Designing a nanobody against a Rossellomorea DUF4825 domain-containing protein

Target sequence, possibly one domain of the full protein: MKKMKRFALPLLLLLFAAGCSSYQDSEAKNVETLEYADLSGLEQTSLGDNSAVINTVTKLAGGEIPHKIEISSDVLQIKYDLAAYNEKNEKGSEYWYKPDKEQRNAALNSAILFTLVNNLNTVKISFIGETTKEYEFRREELANKLNTSFKSLDEKTYKKYKDAFAEN

Starting nanobody (VHH): QVQLQESGGGLVQSGGSLRLSCAASRNNSGFYEMGWYRQAPGNQRELVASITYKDKTKYVDSVKGRFTISRDIAENTVYLQMNSLNPEDTAVYYCKGTKKDDFVREIYWGKGTQVTVSS

Computed backbone of the complex, before any changes:
């Protein structure tokens, strides 16, 4: 009569434990990871269309970070609450505060906004953490930097913006 | 990181004087413009005075002739001399510094200093 003994019980438990590791897509997009496909479905709008502007901002780099917008005349201000984000995401400061990325994230977002939002001449972007840092972009100055008129967002113009600000 | 540190606020009687100072935490001579803003309770923050790297100054009308902005390039410090103070000047005073590149302005704010003018 053949031996049939204790098998599999410890191995089955180990396999279940290994299979339960939690993967989450918790990282906010930044200047390196935002792709043109992520901007799919965004259409040109005007600064006066508050909900369309909010929807656009939410799809940009850092859109997963809690944020508020304020619109005044031809100015859009975006305030990112990095303190609230960092409470849940230890890596948030590496994506947004590190000196090589913070300004470049803001510049990429501003180029996209100038392209998609009519009547917009100034973008102000505030990063609110333990300290507050603010960047201001003016349409003509950023247009000159990029050699663009911000006419339309397509794969070619997006690549131009990304090449200017991603990876230095 | 550059930090702006205000000093010189306090309590003063109407008609008195105060001198505010704002020093940058690093020897960083890249400021395109520095200035003073103030915010009274319930109000928006408003410009008081500013000075550019070419020493061009601006003042809000309500302080012209009473307040003087100046700077010390070597100490990376901006000053606001406040004379003939009245109770309407009571506010938190904030230093602002602006660095400018060809396509971006970096804006720095101090924590503010309280100025209280009693009658």
């Amino acid at each position: 009569m053949k031996k049939m003994k204790r098998f599999a019980l410890p191995l089955l438990l180990l396999l279940f434990a290994a299979g339960c590791s939690s993967y989450q897509d918790s990282e906010a997009k930044n200047v390196e990871t935002l792709e043109y496909a992520d901007l799919s479905g965004l259409e040109q709008t005007s600064l006066g269309d508050n909900s369309a502007v909010i929807n656009t901002v939410t799809k940009l780099a850092g859109g997963e970070i809690p944020h508020k917008i304020e619109i005044s005349s031809d100015v859009l201000q975006i305030k990112y609450d990095l303190a609230a984000y960092n409470e849940k995401n230890e890596k948030g400061s590496e994506y947004w505060y590190k000196p090589d990325k913070e300004q470049r994230n803001a510049a990429l977002n501003s180029a996209i906004l100038f392209t998609l939002v009519n009547n917009l001449n100034t973008v102000k972007i505030s990063f609110i953490g333990e300290t507050t840092k603010e960047y201001e972009f003016r349409r003509e100055e950023l247009a000159n930097k990029l050699n663009t008129s911000f006419k339309s967002l397509d794969e070619k113009t997006y690549k131009k913006y990304k090449d200017a600000f991603a990876e230095n | 990181q550059v930090q702006l540190q205000e000093s010189g606020g306090g309590l003063v009687q109407s008609g008195g004087s105060l001198r505010l100072s704002c020093a940058a935490s690093r020897n960083n001579s890249g400021f395109y413009e520095m200035g003073w803003y103030r915010q009274a309770p319930g109000n928006q923050r408003e410009l008081v005075a500013s000075i550019t790297y070419k020493d061009k100054t601006k003042y809000v009308d309500s302080v012209k002739g009473r307040f003087t902005i100046s700077r010390d390039i070597a100490e990376n410090t901006v000053y606001l001399q406040m004379n003939s103070l009245n109770p309407e000047d009571t506010a938190v005073y904030y230093c602002k510094g602006t660095k400018k590149d060809d396509f971006v302005r970096e804006i720095y704010w101090g924590k503010g200093t309280q100025v209280t003018v009693s009658s």

Numbering is sequential along each chain, with no antibody scheme. The binder has 119 residues, so any higher number belongs to the target, and I flag lower-numbered target residues as they come up. All substitutions are in the binder.

The site centres on a target strand, Thr132 to Arg138, and the nearby helical residues Glu141, Leu142, Lys145 and target Gln103. In the starting design, CDR3 runs along that strand, with backbone hydrogen bonds from binder Arg105 to Glu136 and from binder Ile107 to Glu134. The binder's Phe103 sits among Phe137, Leu142, Lys145 and Phe165, while its Val104, Glu106 and Tyr108 cover Phe137, Tyr135 and Lys133. Every structure and outcome here comes from comparing computed models, and nothing is measured.

1. What p.Lys100Arg does, basically, is leave predicted binding about where it is. In CDR3, Lys100 only grazes target Glu141, whereas arginine reaches it for a salt bridge, and binder Tyr108 gains a hydrogen bond to Lys133. Surface ion pairs compete with water, which may be why this buys so little. The starting design remains the running best.

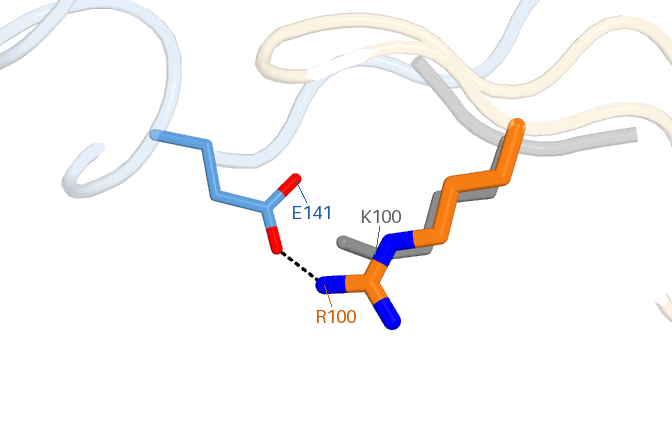
Binder p.Lys100Arg beside target Glu141, with the old side chain gray, the new one orange and the target residue blue. In every panel, a dashed line is a polar contact in that particular model; the text counts only contacts that most of the models share.

2. With p.Arg105Lys introduced, the predicted affinity rises, and this candidate becomes the running best. Lysine keeps the backbone bond to Glu136 and gives up the Glu141 salt bridge, but it also no longer crowds the positively charged Arg138. Binder Tyr108 gains a hydrogen bond to Lys133, and framework Trp109 pairs its backbone with Thr132. In this setting, less repulsion and longer strand pairing may outweigh the lost bridge.

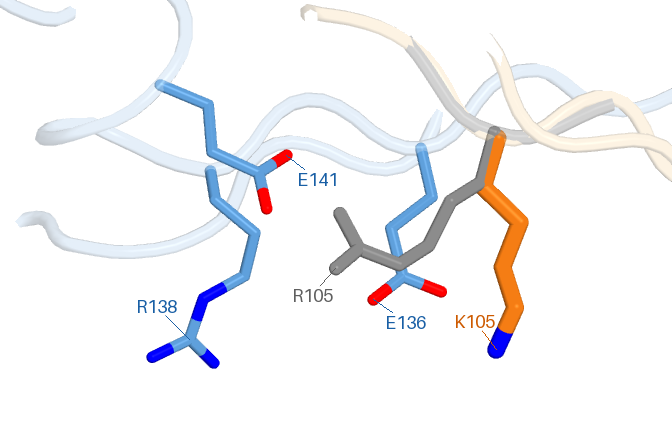
Binder p.Arg105Lys with target Glu136, Arg138 and Glu141.

3. Swap in p.Tyr32Thr and the nanobody is predicted to bind much like the running best. Neither side chain at this CDR1 position makes lasting contact with the target, so removing the ring presumably costs the interface nothing. Tyr32 stays.

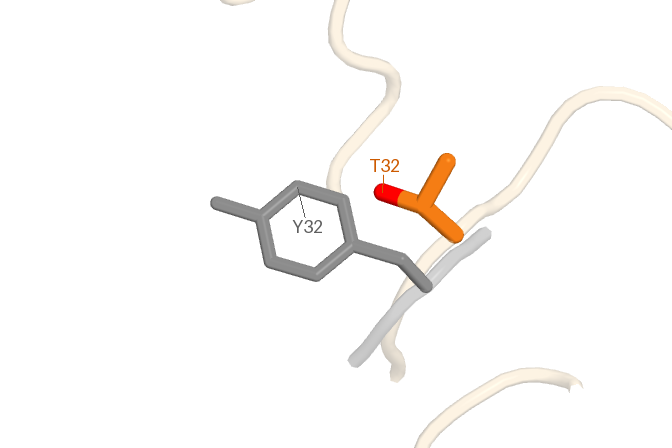
Binder p.Tyr32Thr, with no target residue close enough to draw.

4. If you make p.Phe103Gln/p.Ile107Val/p.Tyr108Val, predicted binding goes down sharply. No reliable pose emerges, so only the old contacts can guide us. A polar amide replaces the ring against Phe137 and Leu142, the side chain on Glu134 shrinks, and the tyrosine bonded to Lys133 disappears. Lost packing is a plausible cause, though I can't divide the blame. None is kept.

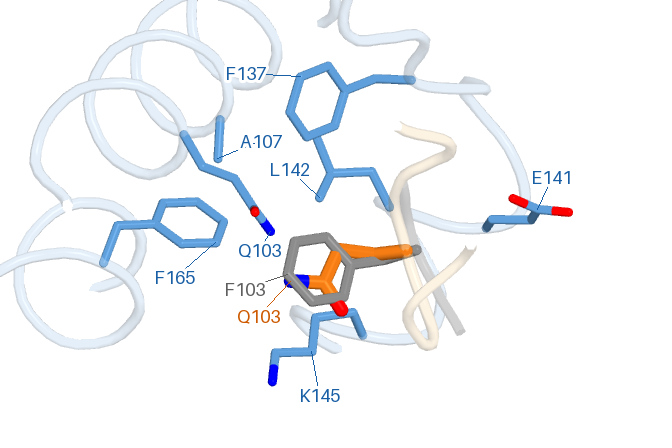
Binder p.Phe103Gln with target residues including Phe137, Leu142, Lys145 and Phe165.

5. What p.Lys100Arg/p.Ile107Asn/p.Tyr108Arg does is greatly reduce modelled binding. Arg100 bridges to Glu141, but Lys100 already does so in the running best. Asn107 holds the backbone bond to Glu134 without packing against it, and Arg108 puts a positive charge beside Lys133. Binder Glu106 also loses its bonds to Lys133 and target Gln103. Repulsion and thinner packing probably both contribute, and the set is dropped.

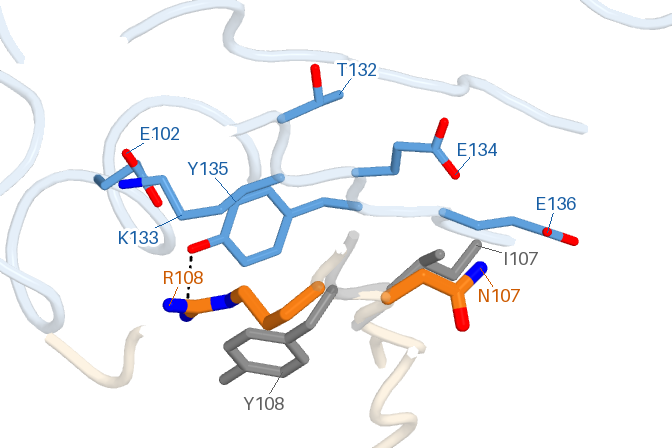
Binder p.Ile107Asn/p.Tyr108Arg along target Thr132 to Glu136.

6. With p.Val104Ile/p.Glu106Gln/p.Tyr108His introduced, the computed affinity falls. Ile104 adds contact with target Gln103, and binder Asp102 gains a salt bridge to Lys145. However, neutral Gln106 loses the salt bridge and packing with Lys133, and His108 loses the hydrogen bond to that same lysine. The looser hold on Lys133 may outweigh the gains. The running best stands.

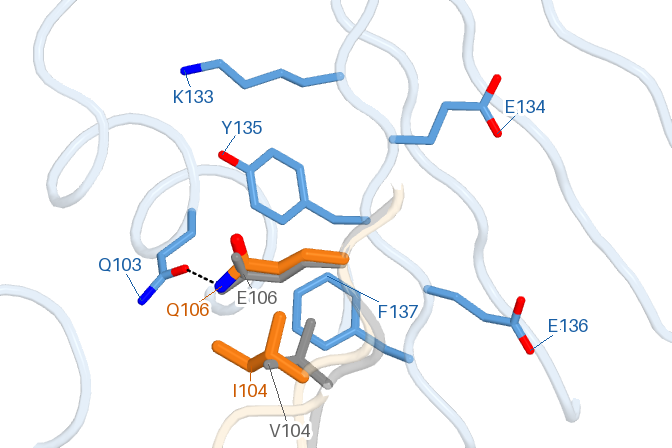
Binder p.Val104Ile/p.Glu106Gln with target Gln103 and Lys133 to Phe137.

7. Swap in p.Val104Pro/p.Glu106Asp/p.Tyr108Phe and you end up with a far weaker predicted binder, so nothing carries forward. The complex is too uncertain to read new contacts from. Aspartate may be too short to reproduce Glu106's bonds to Lys133 and target Gln103, and phenylalanine lacks Tyr108's hydroxyl. Proline's own effect can't be separated out.

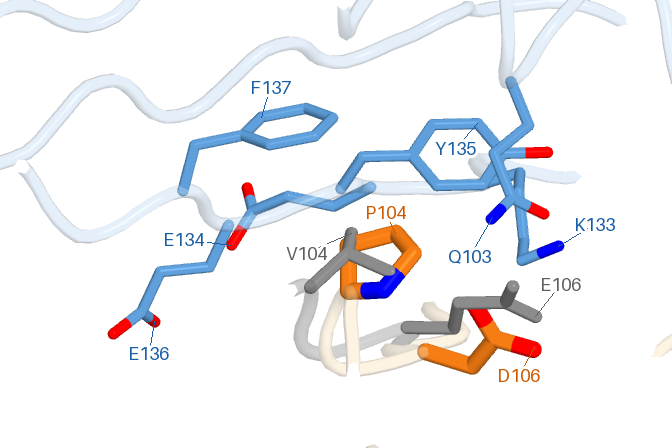
Binder p.Val104Pro/p.Glu106Asp with target Gln103 and Lys133 to Phe137.

8. If you make p.Gly30Ile/p.Val104Gly/p.Glu106Val, expected binding drops steeply. Position 30 in CDR1 has no stable target contact either way. Gly104 gives up the packing on Tyr135 and Phe137, and probably loosens the loop. Val106 still lies against Lys133 and Tyr135 but cannot make glutamate's polar bonds. The binder's Lys100 salt bridge and Tyr108 hydrogen bond go too, and the candidate is discarded.

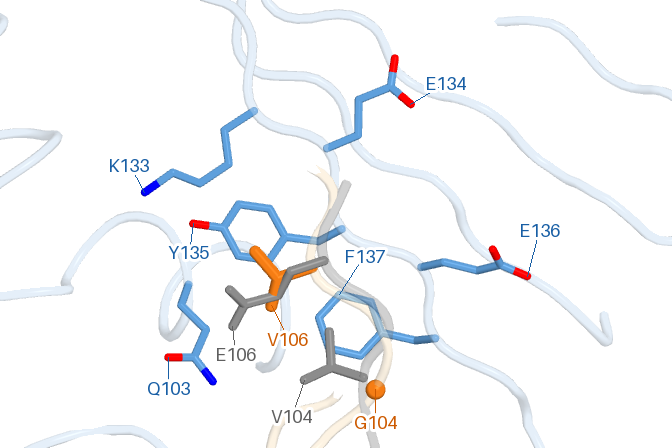
Binder p.Val104Gly/p.Glu106Val with target Gln103 and Lys133 to Phe137.

9. What p.Val104Pro/p.Glu106Val/p.Ile107Tyr does, basically, is boost predicted binding, and all three enter the running best. Pro104 rests on Phe137 and target Gln103, while Val106 covers Lys133 and Tyr135. Tyr107 keeps the backbone bond to Glu134 and adds packing and a hydrogen bond with Glu136. Framework Leu4 gains a hydrogen bond to Thr131, though the salt bridges from binder positions 100 and 106 are lost. Pro104 and Val106 each appear in an earlier losing candidate, so their company matters. My inference is that a stiffer, well-packed loop can do without those ion pairs.

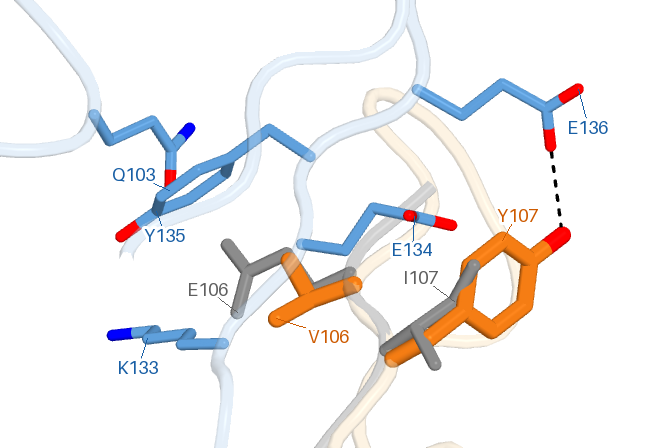
Binder p.Glu106Val/p.Ile107Tyr with target Gln103 and Lys133 to Glu136.

10. With p.Lys100Arg/p.Pro104Gly/p.Val106Leu introduced, the modelled affinity falls a long way. Arg100 bridges to Glu141 and Leu106 touches the same residues as valine, but Gly104 merely brushes the strand. The binder shifts, and its Leu4 and Tyr108 lose their contacts with Thr131. As in candidate 8, glycine's flexibility and missing side chain are reasonable suspects. The running best is unchanged.

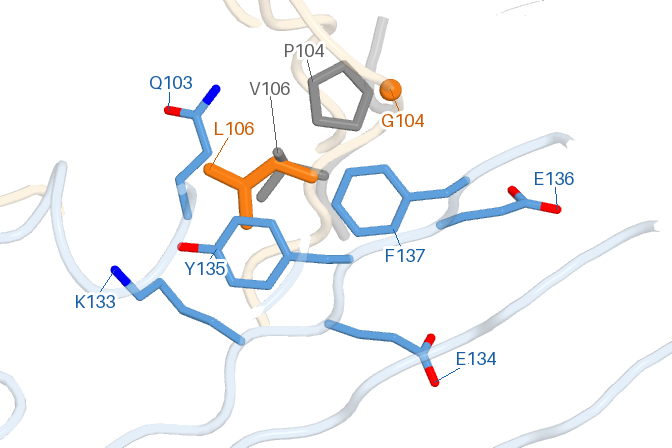
Binder p.Pro104Gly/p.Val106Leu with target Gln103 and Lys133 to Phe137.

11. Swap in p.Phe103Trp/p.Tyr107Phe/p.Tyr108His and the nanobody comes out much weaker in the prediction. Trp103 stays on Phe137, Leu142 and Lys145 but leaves Glu141, and Phe107 loses the hydrogen bond to Glu136. The smaller His108 no longer reaches Thr131, and binder Leu4 loses its bond there. These modest changes don't clearly explain so large a drop. The set is not kept.

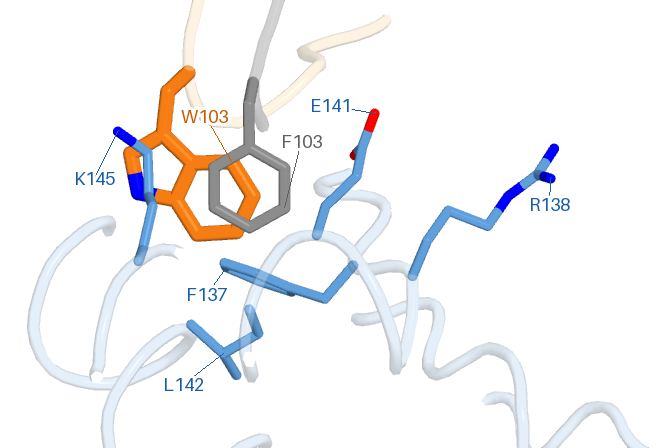
Binder p.Phe103Trp with target Phe137, Arg138, Glu141, Leu142 and Lys145.

12. If you make p.Phe103His/p.Tyr107Ala/p.Tyr108Phe, computed binding goes down. His103 hydrogen-bonds to Glu141 but abandons Phe137, Leu142 and Lys145. Ala107 retains only the backbone bond, while Phe108 packs much as tyrosine does. One new polar bond seems a poor trade for the lost packing, and the running best holds.

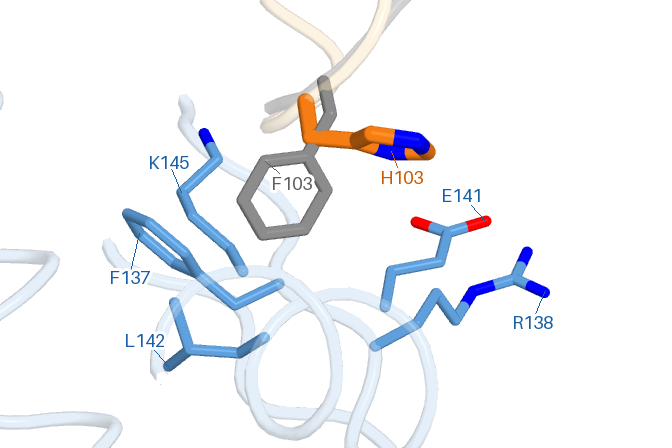
Binder p.Phe103His with target Phe137, Arg138, Glu141, Leu142 and Lys145.

13. What p.Tyr53Leu/p.Lys105Arg/p.Tyr107Phe does is strengthen predicted binding, making this the running best. Position 53 in CDR2 has no persistent target contact before or after. Arg105 regains the Glu141 salt bridge and packs against Arg138 despite their like charges. Phe107 keeps its backbone bond and still lies on Glu136, though without the hydroxyl bond or the packing on Glu134. Framework Gln44 gains a hydrogen bond to target Ser72. Given candidate 2, either arginine suits this remodelled loop better or the other substitutions pay for it.

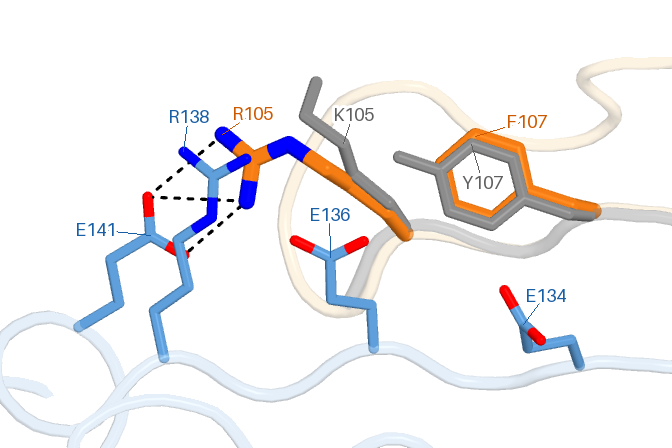
Binder p.Lys105Arg/p.Tyr107Phe with target Glu134, Glu136, Arg138 and Glu141.

14. With p.Arg105Leu/p.Phe107Met/p.Tyr108His introduced, the expected affinity plunges, and none is retained. There is no trustworthy pose to inspect. Leucine cannot form the Glu141 salt bridge, methionine replaces the ring on Glu136 with a flexible chain, and histidine has less reach toward Thr131. Any of these could contribute.

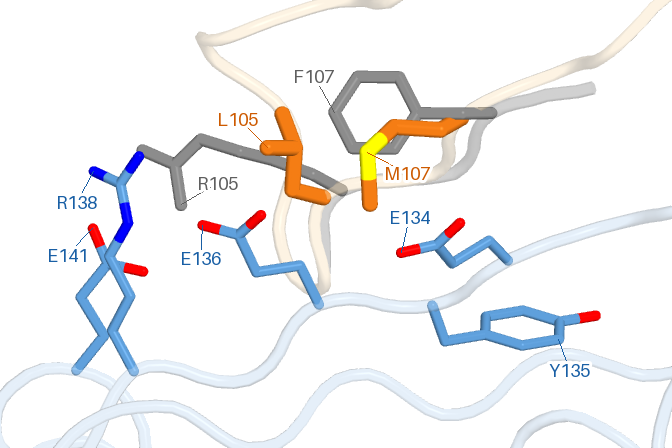
Binder p.Arg105Leu/p.Phe107Met with target Glu134, Tyr135, Glu136, Arg138 and Glu141.

15. Swap in p.Phe103Val/p.Phe107Tyr/p.Tyr108His and the modelled binder ends up far weaker. Val103 gains a backbone hydrogen bond to Lys145 but loses Phe137. His108 loses Thr131 and the hydrogen bond to Lys133, and the framework contacts from Leu4 and Gln44 vanish. Tyr107 restores its bond to Glu136 and has already served in a running best, so I suspect the other two. The set is dropped.

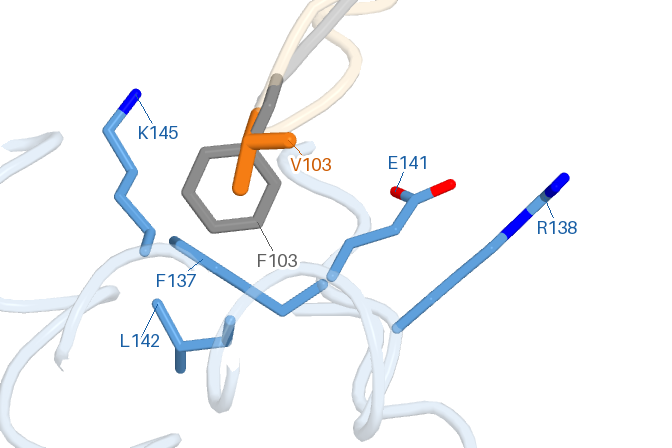
Binder p.Phe103Val with target Phe137, Arg138, Glu141, Leu142 and Lys145.

16. If you make p.Phe103Tyr/p.Val106Ala/p.Phe107Glu, predicted binding goes down heavily, leaving the running best in place. Without a dependable structure, the reasons are chemical guesses. Tyr103 brings a hydroxyl to a largely nonpolar patch, Ala106 offers Lys133 and Tyr135 less surface, and Glu107 would put a negative charge near Glu134 and Glu136.

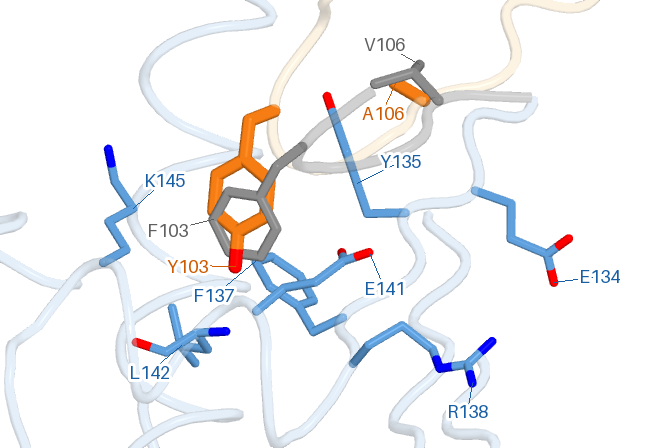
Binder p.Phe103Tyr/p.Val106Ala with target residues including Tyr135, Phe137, Leu142 and Lys145.

17. What p.Phe103Trp/p.Val106Tyr/p.Tyr108Trp does is cut computed binding severely. Trp103 reaches Phe165 but leaves Glu141 and Leu142. Tyr106 meets the same partners as valine, and Trp108 keeps its packing but loses the hydrogen bond to Lys133. Three larger side chains may simply fit less well, though the contacts don't establish that. None is kept.

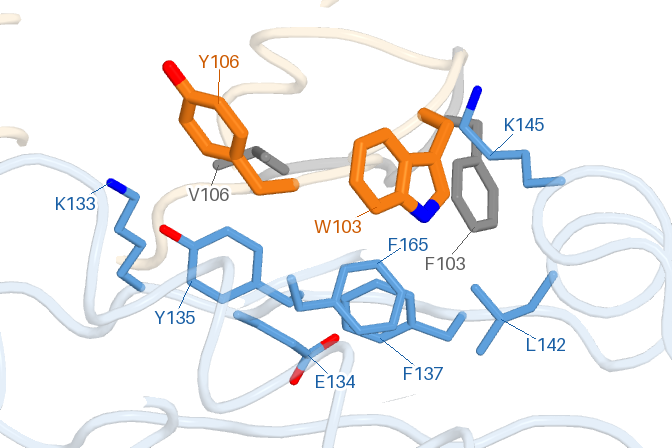
Binder p.Phe103Trp/p.Val106Tyr with target residues including Lys133, Tyr135, Phe137, Leu142 and Phe165.

The overall best is candidate 13, which is predicted to bind far better than the starting design and has a confidently modelled interface. Its net change is p.Tyr53Leu/p.Val104Pro/p.Glu106Val/p.Ile107Phe, since position 105 returns to arginine.

Final sequence: QVQLQESGGGLVQSGGSLRLSCAASRNNSGFYEMGWYRQAPGNQRELVASITLKDKTKYVDSVKGRFTISRDIAENTVYLQMNSLNPEDTAVYYCKGTKKDDFPRVFYWGKGTQVTVSS

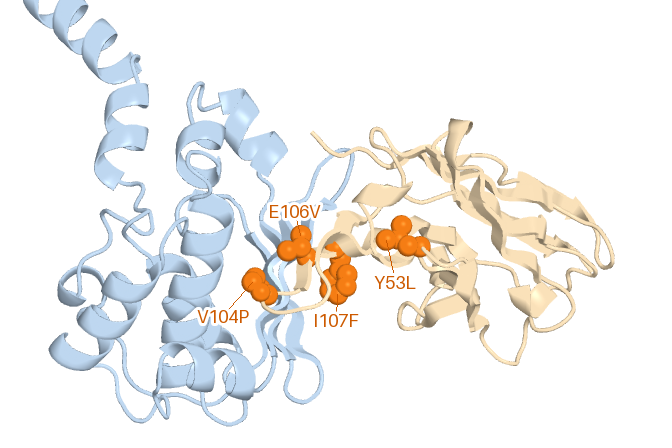
The whole final complex, with the target pale blue, the binder pale orange and the side chains that differ from the start as orange spheres.

For this target, the predictions favor a CDR3 that pairs with the strand, using backbone bonds from binder positions 105 and 107 to Glu136 and Glu134, continued by framework Trp109 to Thr132. Framework Leu4, Gln44 and Lys111 add contacts with target Thr131, Ser72 and Glu130, respectively.

Among binder side chains, they favor phenylalanine at 103 against Phe137 and Leu142, and tyrosine at 108 against Thr131 and Lys133. Every candidate that replaces either does worse, though always alongside other substitutions. Between those two, the favored combination is compact, nonpolar proline at 104 and valine at 106, arginine or lysine at 105, and phenylalanine or tyrosine at 107 lying over Glu136.

The same predictions argue against glycine at 104, small or acidic residues at 107, a positive charge at 108 beside Lys133, and enlarging several interface residues at once. These preferences come from combined substitutions, so weigh each one together with its neighbours.